# Antibody Fv variants against a Kushneria DUF2158 domain-containing protein

The target is a DUF2158 domain-containing protein from Kushneria.

Target sequence: MDEQIAEGYMVKLKSGGPIMVVESVEQRDVSCVWFDKDQNLQHARFKLGTLVVQDAGASQHGPINL

Starting Fv, numbered sequentially along each chain: VH: QVQLVQSGAEVKKPGSSVKVSCKASGGTFNTFRFSWVRQAPGQGLEWMGGIYPVIGMANYAQKFQGRVTITADESTSTAYMELSSLRSEDTAVYYCARRQPSRGRVPKTYWGRGTLVTVSS VL: DIQMTQSPSTLSASVGDRVTITCRASEGIGSLLAWYQQKPGKAPKLLIYKASNLQSGVPSRFSGSRSGTEFTLTISSLQPDDFATYYCQQRWSLRRTFGGGTKVEIK

Here is the predicted structure of the unmutated complex.
């Protein structure tokens, strides 16, 4: 199992953009949810390799810290 | 061990509102997703909506959009579902379900015991 | 919202029978489908997640499969503990939907 990205992890695209929450993972497809600037809930799917985990500073105590 | 403790049964008149609570007992409110599911007597399960506490936003089934509000209070480890403009067909058992973040890909989901809401004249 | 058509609505079977329950999604949902078991007066219990993965503690006689938008729950040899109502749920859309349920009754 790939423990780098799982449900509840905070991620963003390697190219930038909003912080997102991982909703599900299917092999290399990652479903994410986030708020846009207008406070609308957004949902999209991304390839695993396009994402980076965003909780490094909180990793010791946060919900997605292994 | 985490348990979900729901508020007690309620009897309501048509046109009123009900607010059901769901408290995560024995620990943290570290929840990926809270969901609310109802079941009318002798009927199937009906998903009402849910909330992602990390981002603080809820979404709802189309049928309940405009009548339901789902919130979470991290200070009390409690989620709430409020249903307004009650009708007799809203008589049901209302379940909360809590989905926990997982280190692996195996989901962990916990259910409350349900709260009976009866809507009658 | 995505419609989940579950069949049959009721199924009579004997201990030892092979039982098959199906759900069909109104549109593509990948493998993001769960199967739940519910006994009277109890909350539902997750049996299978992501179409075919057995939840911890669920007997190996339960299995799930997918063909396109059709999903199947199979009980290879029905046991007394398996008389219950079963529900599928799609989890592809954030607006989750359940199938109508299948009550498995003793013949």
């Amino acid at each position: 199992m790939d423990e780098q990205i799982a449900e509840g992890y905070m991620v963003k695209l390697k190219s930038g953009g909003p912080i997102m929450v991982v909703e599900s993972v299917e092999q290399r497809d990652v479903s994410c949810v986030w708020f846009d600037k207008d406070q609308n809930l957004q949902h999209a799917r991304f390839k695993l390799g396009t994402l980076v985990v965003q909780d490094a500073g909180a990793s010791q105590h946060g919900p997605i810290n292994l | 061990q985490v348990q979900l403790v729901q508020s007690g049964a309620e009897v309501k008149k048509p046109g009123s509102s009900v607010k059901v609570s769901c408290k995560a007992s024995g620990g943290t409110f570290n929840t990926f997703r809270f969901s609310w599911v109802r079941q009318a007597p002798g009927q199937g399960l009906e998903w009402m909506g849910g909330i992602y506490p990390v981002i603080g936003m809820a979404n709802y089934a189309q049928k309940f959009q405009g009548r339901v509000t789902i919130t979470a209070d991290e200070s009390t480890s409690t989620a709430y579902m409020e249903l307004s403009s009650l009708r007799s067909e809203d008589t049901a058992v209302y379940y909360c379900a809590r989905r926990q973040p997982s280190r692996g890909r195996v989901p962990k989901t916990y259910w409350g015991r349900g709260t009976l809401v009866t809507v009658s004249s | 919202d995505i419609q989940m058509t579950q069949s049959p609505s009721t199924l009579s079977a004997s201990v030892g029978d092979r039982v098959t329950i199906t759900c069909r999604a109104s549109e593509g949902i990948g493998s993001l489908l769960a199967w739940y078991q519910q006994k009277p007066g109890k909350a539902p219990k997750l049996l299978i997640y992501k179409a075919s993965n057995l939840q911890s503690g669920v007997p190996s006689r339960f299995s799930g499969s997918r063909s396109g938008t059709e999903f199947t729950l199979t009980i290879s040899s029905l046991q007394p503990d398996d008389f219950a109502t079963y529900y599928c749920q799609q989890r592809w859309s954030l607006r989750r939907t359940f199938g109508g349920g299948t009550k498995v009754e003793i013949k």

All structures and binding effects described here are computed rather than measured.

## CDR-H1, CDR-L3 and neighbouring loops

Mutant 1 combines heavy-chain Phe32 to Tyr, Met57 to Ala and Pro107 to Arg, and its predicted affinity is higher than that of the starting design. The starting Fv has no reliably modelled binding position. Now Tyr32 rests against target Glu7 and Gly8, Ala57 fits against target Phe35 and Leu41, and Arg107 in CDR-H3 forms a salt bridge with Glu7. Charge pairing and a compact side chain beside bulky hydrophobic ones may both help, but their effects cannot be separated. This mutant becomes the incumbent, the design on which further replacements are made.

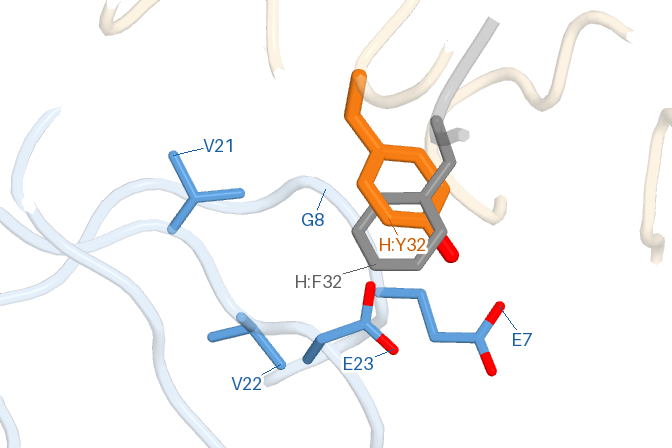
Heavy-chain Phe32 to Tyr near target Glu7, Gly8 and Val21, with the old side chain gray, the new one orange and target residues blue. Each close-up shows one of several predicted models, with close polar atoms joined by dashes; the text counts only contacts that most of the models share.

Engineered into the incumbent, light-chain Leu32 to Ser, Trp92 to Glu and Leu94 to Met greatly loosen predicted binding. Leu32 had touched target Ser24, Trp92 had lain against target Arg45 with a backbone hydrogen bond, and Leu94 had covered target Glu23, Val33, Leu41 and His43. The mutant cannot be placed reliably, perhaps because polar residues displace two large packing groups. It is discarded.

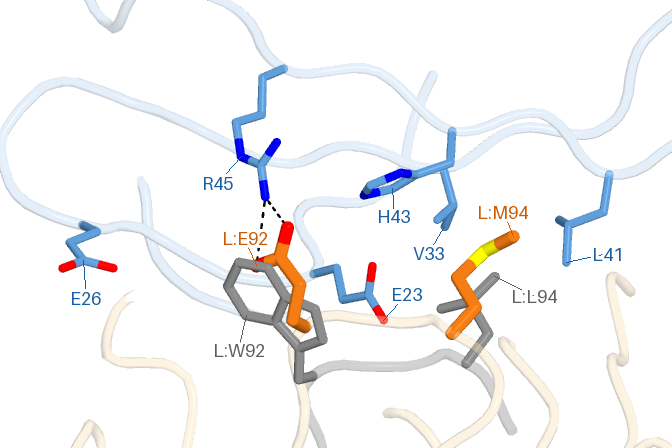
Light-chain Leu94 to Met and Trp92 to Glu near target Val33, Leu41, His43 and Arg45.

What heavy-chain Gly27 to Leu and Thr28 to Ala produce with light-chain Leu94 to Pro is weaker predicted binding, and the incumbent stands. Gly27 and Thr28 had only grazed target Leu66 and Asn65. Leu94 had much more contact to lose, making proline the likelier cause, although no dependable model of the complex confirms this.

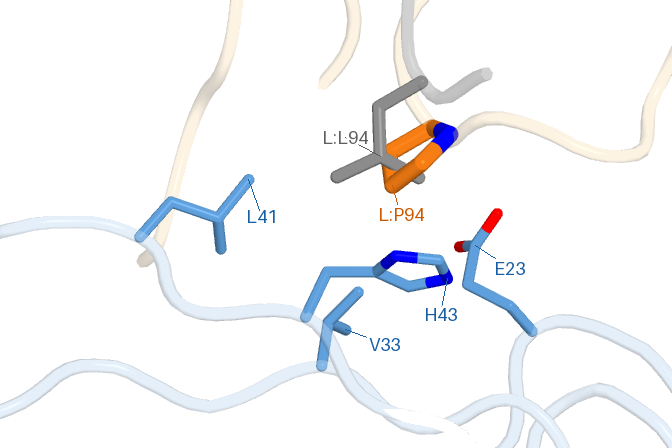
Light-chain Leu94 to Pro beside target Glu23, Val33, Leu41 and His43.

For heavy-chain Thr28 to Tyr, Tyr52 to Val and Arg99 to His, predicted affinity is far lower than the incumbent's. Tyr52 in CDR-H2 had hydrogen-bonded to target Glu23 while packing against it and Val33, and Arg99 in CDR-H3 had paired with target Glu7. Valine has no hydroxyl, and histidine is shorter than arginine and mostly uncharged. These losses may explain why no clear binding mode remains, and the mutant is dropped.

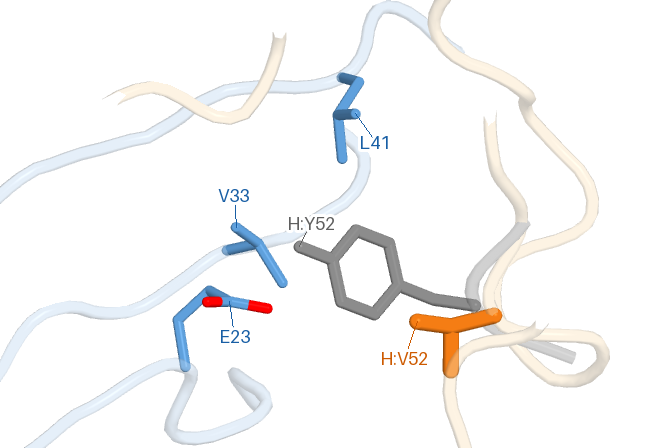
Heavy-chain Tyr52 to Val, overlaid on the incumbent's pose, near target Glu23, Val33 and Leu41.

Introduced together, heavy-chain Phe29 to Leu and Phe34 to Ser and light-chain Leu94 to Ile tighten predicted binding. Neither heavy-chain position touches the target consistently, before or after. Ile94 covers the same target Glu23, Val33, Leu41 and His43 as leucine, so the contacts do not explain the gain. All three replacements are carried forward.

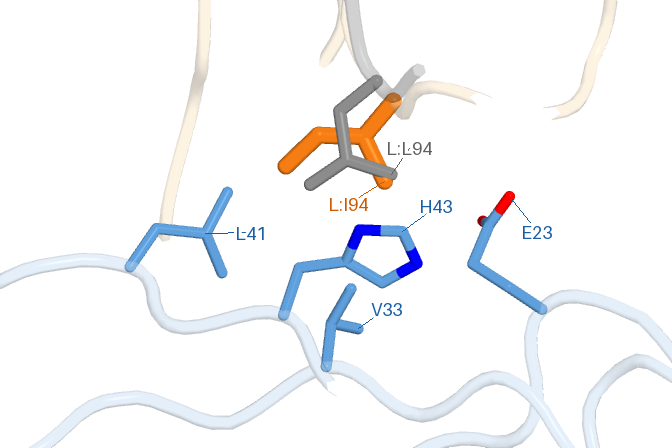
Light-chain Leu94 to Ile beside target Glu23, Val33, Leu41 and His43.

## The surface around target Glu23

What heavy-chain Tyr32 to Phe, Tyr52 to Asn and Ile55 to Val yield is much weaker predicted binding. Tyr32 had packed against target Glu7, Gly8 and Val21, and Ile55 against target Val33 and Trp34. Asparagine can donate a hydrogen bond, but probably lacks the reach and ring surface that Tyr52 offers target Glu23, Val33 and Leu41. The mutant has no well-defined position and is not kept.

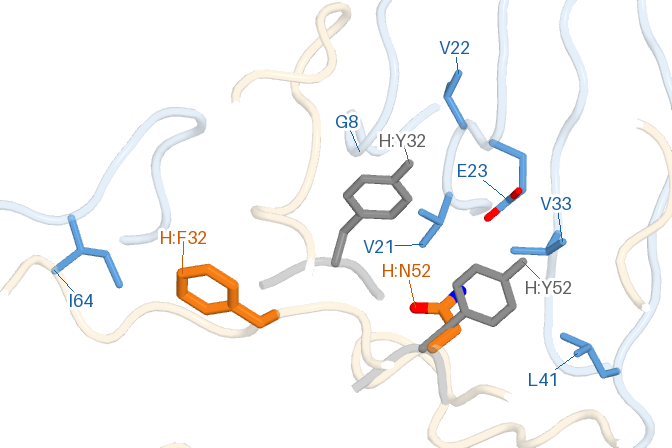
Heavy-chain Tyr32 to Phe and Tyr52 to Asn, overlaid on the incumbent's pose, near target Val21, Glu23 and Val33.

With light-chain Arg96 to Tyr alone, predicted affinity is higher than the incumbent's. The CDR-L3 salt bridge to target Glu23 gives way to a hydrogen bond and packing against the same residue. The Fv also shifts, bringing heavy-chain Pro101 against target Gly57. A ring with a hydroxyl appears to suit this site better than a flexible positive charge, though the shift may contribute. Tyr96 is retained.

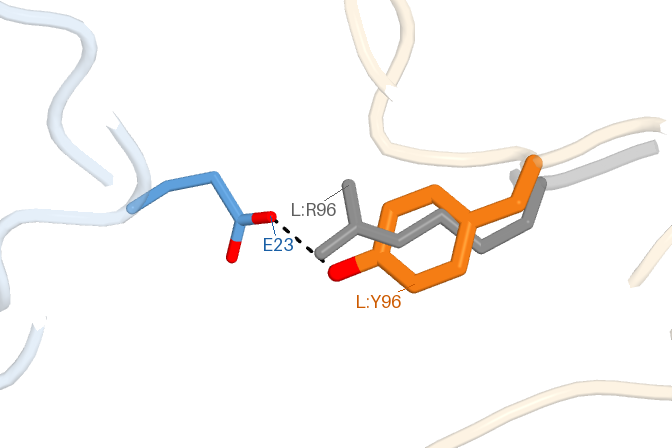
Light-chain Arg96 to Tyr beside target Glu23.

Engineered into the new incumbent, heavy-chain Tyr32 to Leu and Ile55 to Leu with light-chain Gly30 to Arg roughly preserve predicted binding. Leu32 touches target Glu7 and Glu23 instead of Glu7 and Gly8, while Leu55 keeps target Val21, Val33 and Trp34. Arg30 forms a salt bridge with target Asp29, where glycine had only brushed Glu26. The Fv moves, CDR-H3 rearranges its contacts, and heavy-chain Tyr52 loses its hydrogen bond to Glu23. Gains and losses may cancel, and the incumbent is unchanged.

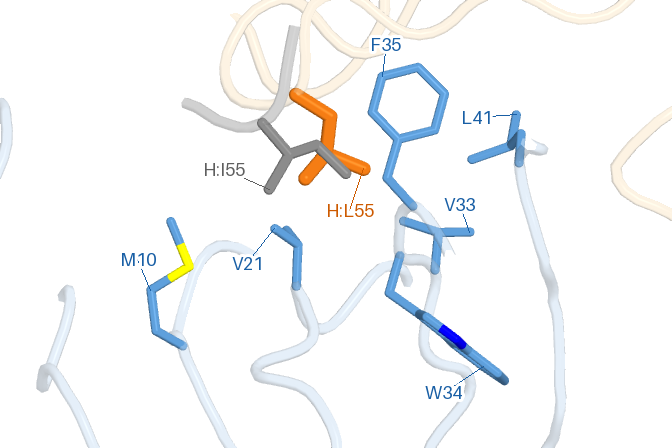
Heavy-chain Ile55 to Leu near target Val21, Val33 and Trp34.

What heavy-chain Arg33 to Val, Tyr52 to Glu and Ala58 to Trp give is far weaker predicted binding, and they are discarded. Arg33 and Ala58 had made only marginal contact with target Glu23 and Leu41, respectively. Glu52 would put a negative charge beside Glu23, and tryptophan could crowd Leu41, but the model is too uncertain to show either.

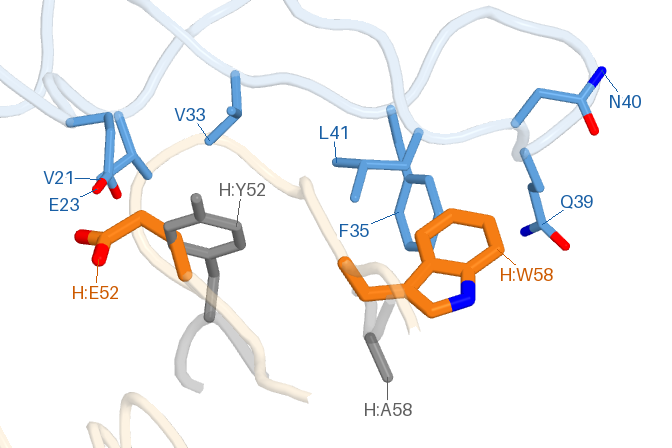
Heavy-chain Tyr52 to Glu and Ala58 to Trp, overlaid on the incumbent's pose, near target Glu23, Phe35 and Leu41.

## The Glu26 and Arg45 region and the heavy-chain loops

For light-chain Trp92 to His, predicted affinity is similar to the incumbent's. Histidine hydrogen-bonds to target Arg45 in place of tryptophan's packing and backbone bond, while light-chain Ser31 loses a hydrogen bond to target Glu26. The large indole thus seems dispensable, but the replacement is not adopted on its own.

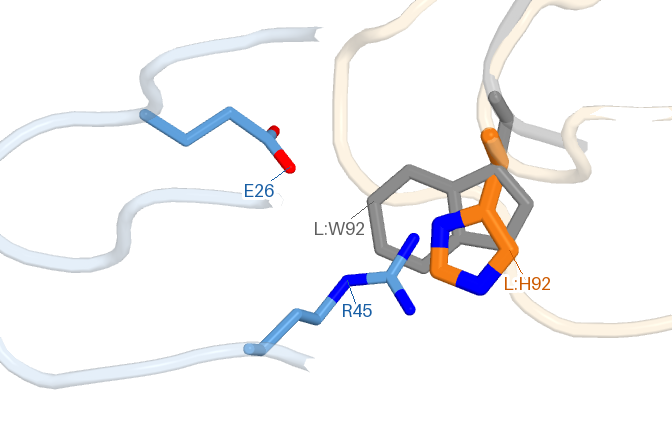
Light-chain Trp92 to His near target Glu26 and Arg45.

Built into the incumbent, heavy-chain Asn30 to Thr, Tyr32 to His and Gly56 to Ala sharply loosen predicted binding. Thr30 still meets target Ala58 and Ser59, and Ala56 still skims target Phe35. His32 keeps target Glu7 and Gly8 and adds a hydrogen bond to Glu23. Elsewhere, heavy-chain Pro101 leaves target Gly8 and Gly57, and light-chain Tyr96 stops packing against Glu23. These indirect losses may outweigh the new bond, though they only partly explain so large a drop. The mutant is set aside.

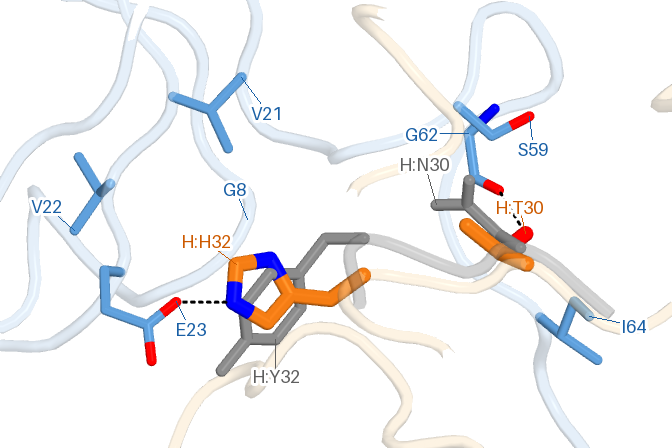
Heavy-chain Tyr32 to His and Asn30 to Thr near target Gly8, Glu23 and Ser59.

What light-chain Gly30 to Arg, Ser31 to Thr and Trp92 to His produce is tighter predicted binding, and all three are carried forward. Arg30 in CDR-L1 turns a glancing contact into salt bridges with target Glu26 and Asp29, despite lying against the like-charged target Arg45. Thr31 keeps serine's hydrogen bonds to Glu26, and His92 again bonds to Arg45. Because His92 alone is neutral, the gain plausibly involves CDR-L1. Arg30 is not tested alone, however, and its earlier combination brings no net benefit.

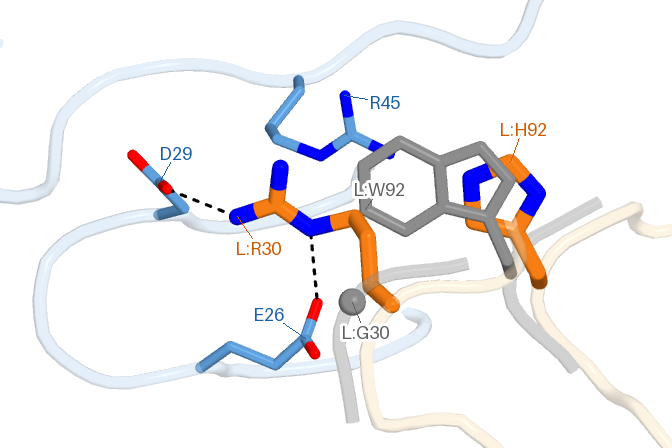
Light-chain Gly30 to Arg and Trp92 to His near target Glu26, Asp29 and Arg45.

With heavy-chain Ala57 to Met and light-chain Arg30 to Asp and Ile94 to Pro, predicted affinity is far lower than the incumbent's. Asp30 pairs with target Arg45 but gives up Glu26 and Asp29, which it may repel. Pro94 loses target Glu23, and Met57 keeps target Phe35 but trades Leu41 for Gln39. As the Fv shifts, heavy-chain Ile55 moves from target Val33 and Trp34 to Phe35, and light-chain Thr31 loses its backbone bond to Glu26. The cause cannot be assigned to one replacement, and none is kept.

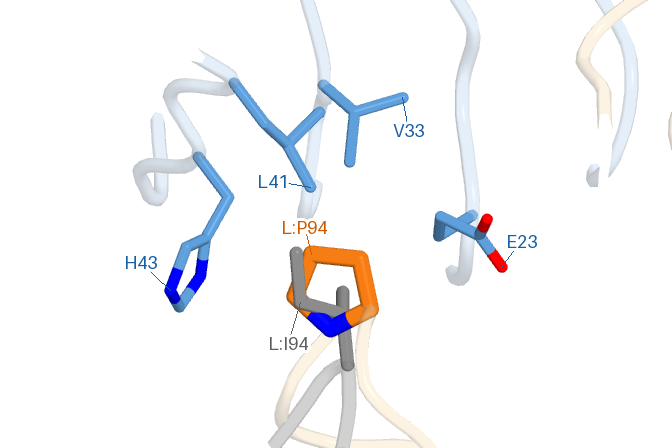
Light-chain Ile94 to Pro beside target Glu23, Val33, Leu41 and His43.

## CDR-H2

Engineered alone into the incumbent, heavy-chain Tyr52 to Pro greatly loosens predicted binding and is discarded. The Fv can no longer be placed reliably. Proline removes the hydroxyl that bonds to target Glu23 and the ring that covers Val33 and Leu41, and it may also distort the loop.

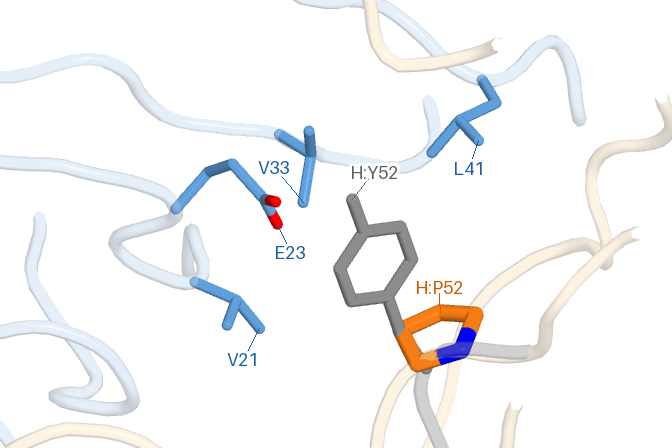
Heavy-chain Tyr52 to Pro, overlaid on the incumbent's pose, near target Glu23, Val33 and Leu41.

What heavy-chain Tyr52 to Leu, Val54 to Ile and Arg99 to Leu bring is much weaker predicted binding, with no dependable binding position. Val54 had packed against target Met10, and isoleucine changes that chemistry little. The leucines can supply neither the hydrogen bond to target Glu23 nor the salt bridge to target Glu7, which seems the likelier explanation. The incumbent stands.

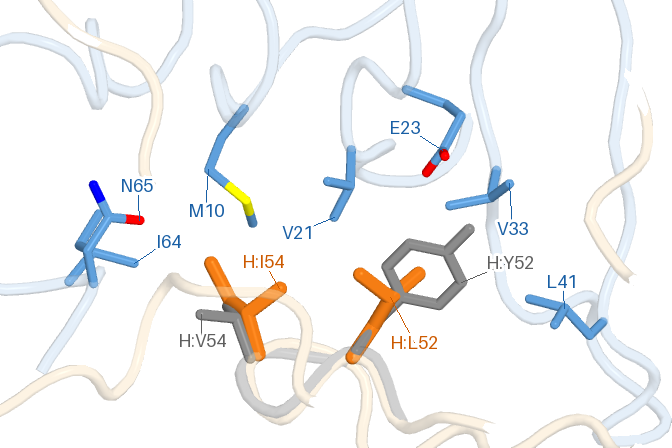
Heavy-chain Val54 to Ile and Tyr52 to Leu, overlaid on the incumbent's pose, near target Met10, Glu23 and Val33.

## The resulting interface

The best design is the mutant that adds light-chain Arg30, Thr31 and His92. It also carries heavy-chain Leu29, Tyr32, Ser34, Ala57 and Arg107 and light-chain Ile94 and Tyr96. Its interface is modelled with confidence, and its predicted binding is far stronger than that of the starting Fv.

Final Fv: VH: QVQLVQSGAEVKKPGSSVKVSCKASGGTLNTYRSSWVRQAPGQGLEWMGGIYPVIGAANYAQKFQGRVTITADESTSTAYMELSSLRSEDTAVYYCARRQPSRGRVRKTYWGRGTLVTVSS VL: DIQMTQSPSTLSASVGDRVTITCRASEGIRTLLAWYQQKPGKAPKLLIYKASNLQSGVPSRFSGSRSGTEFTLTISSLQPDDFATYYCQQRHSIRYTFGGGTKVEIK

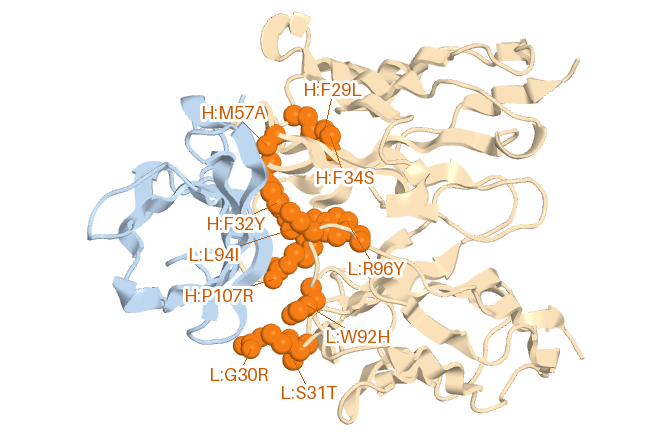
The final complex, with the target pale blue, the Fv pale orange and side chains that differ from the start shown as orange spheres.

The predictions favor tyrosines at heavy-chain 52 and light-chain 96, each packing against and hydrogen-bonding to target Glu23. They favor positive charge at the other acidic sites: heavy-chain Arg99 and Arg107 at target Glu7, and light-chain Arg30 at target Glu26 and Asp29, supported by a small hydroxyl side chain at light-chain 31. Light-chain 92 accepts histidine or tryptophan beside target Arg45.

The target's hydrophobic strands, including Val21, Val33, Phe35 and Leu41, are best matched in these models by branched aliphatic residues at heavy-chain 55 and light-chain 94 and a small alanine at heavy-chain 57. Heavy-chain Tyr32 covers target Glu7, Gly8 and Val21.

The clearest change to avoid is loss of heavy-chain Tyr52, since every mutant lacking it has much weaker predicted binding, although only proline is tested alone. Combinations that remove heavy-chain Arg99, put proline at light-chain 94 or place acidic residues near the target's carboxylates are also disfavored.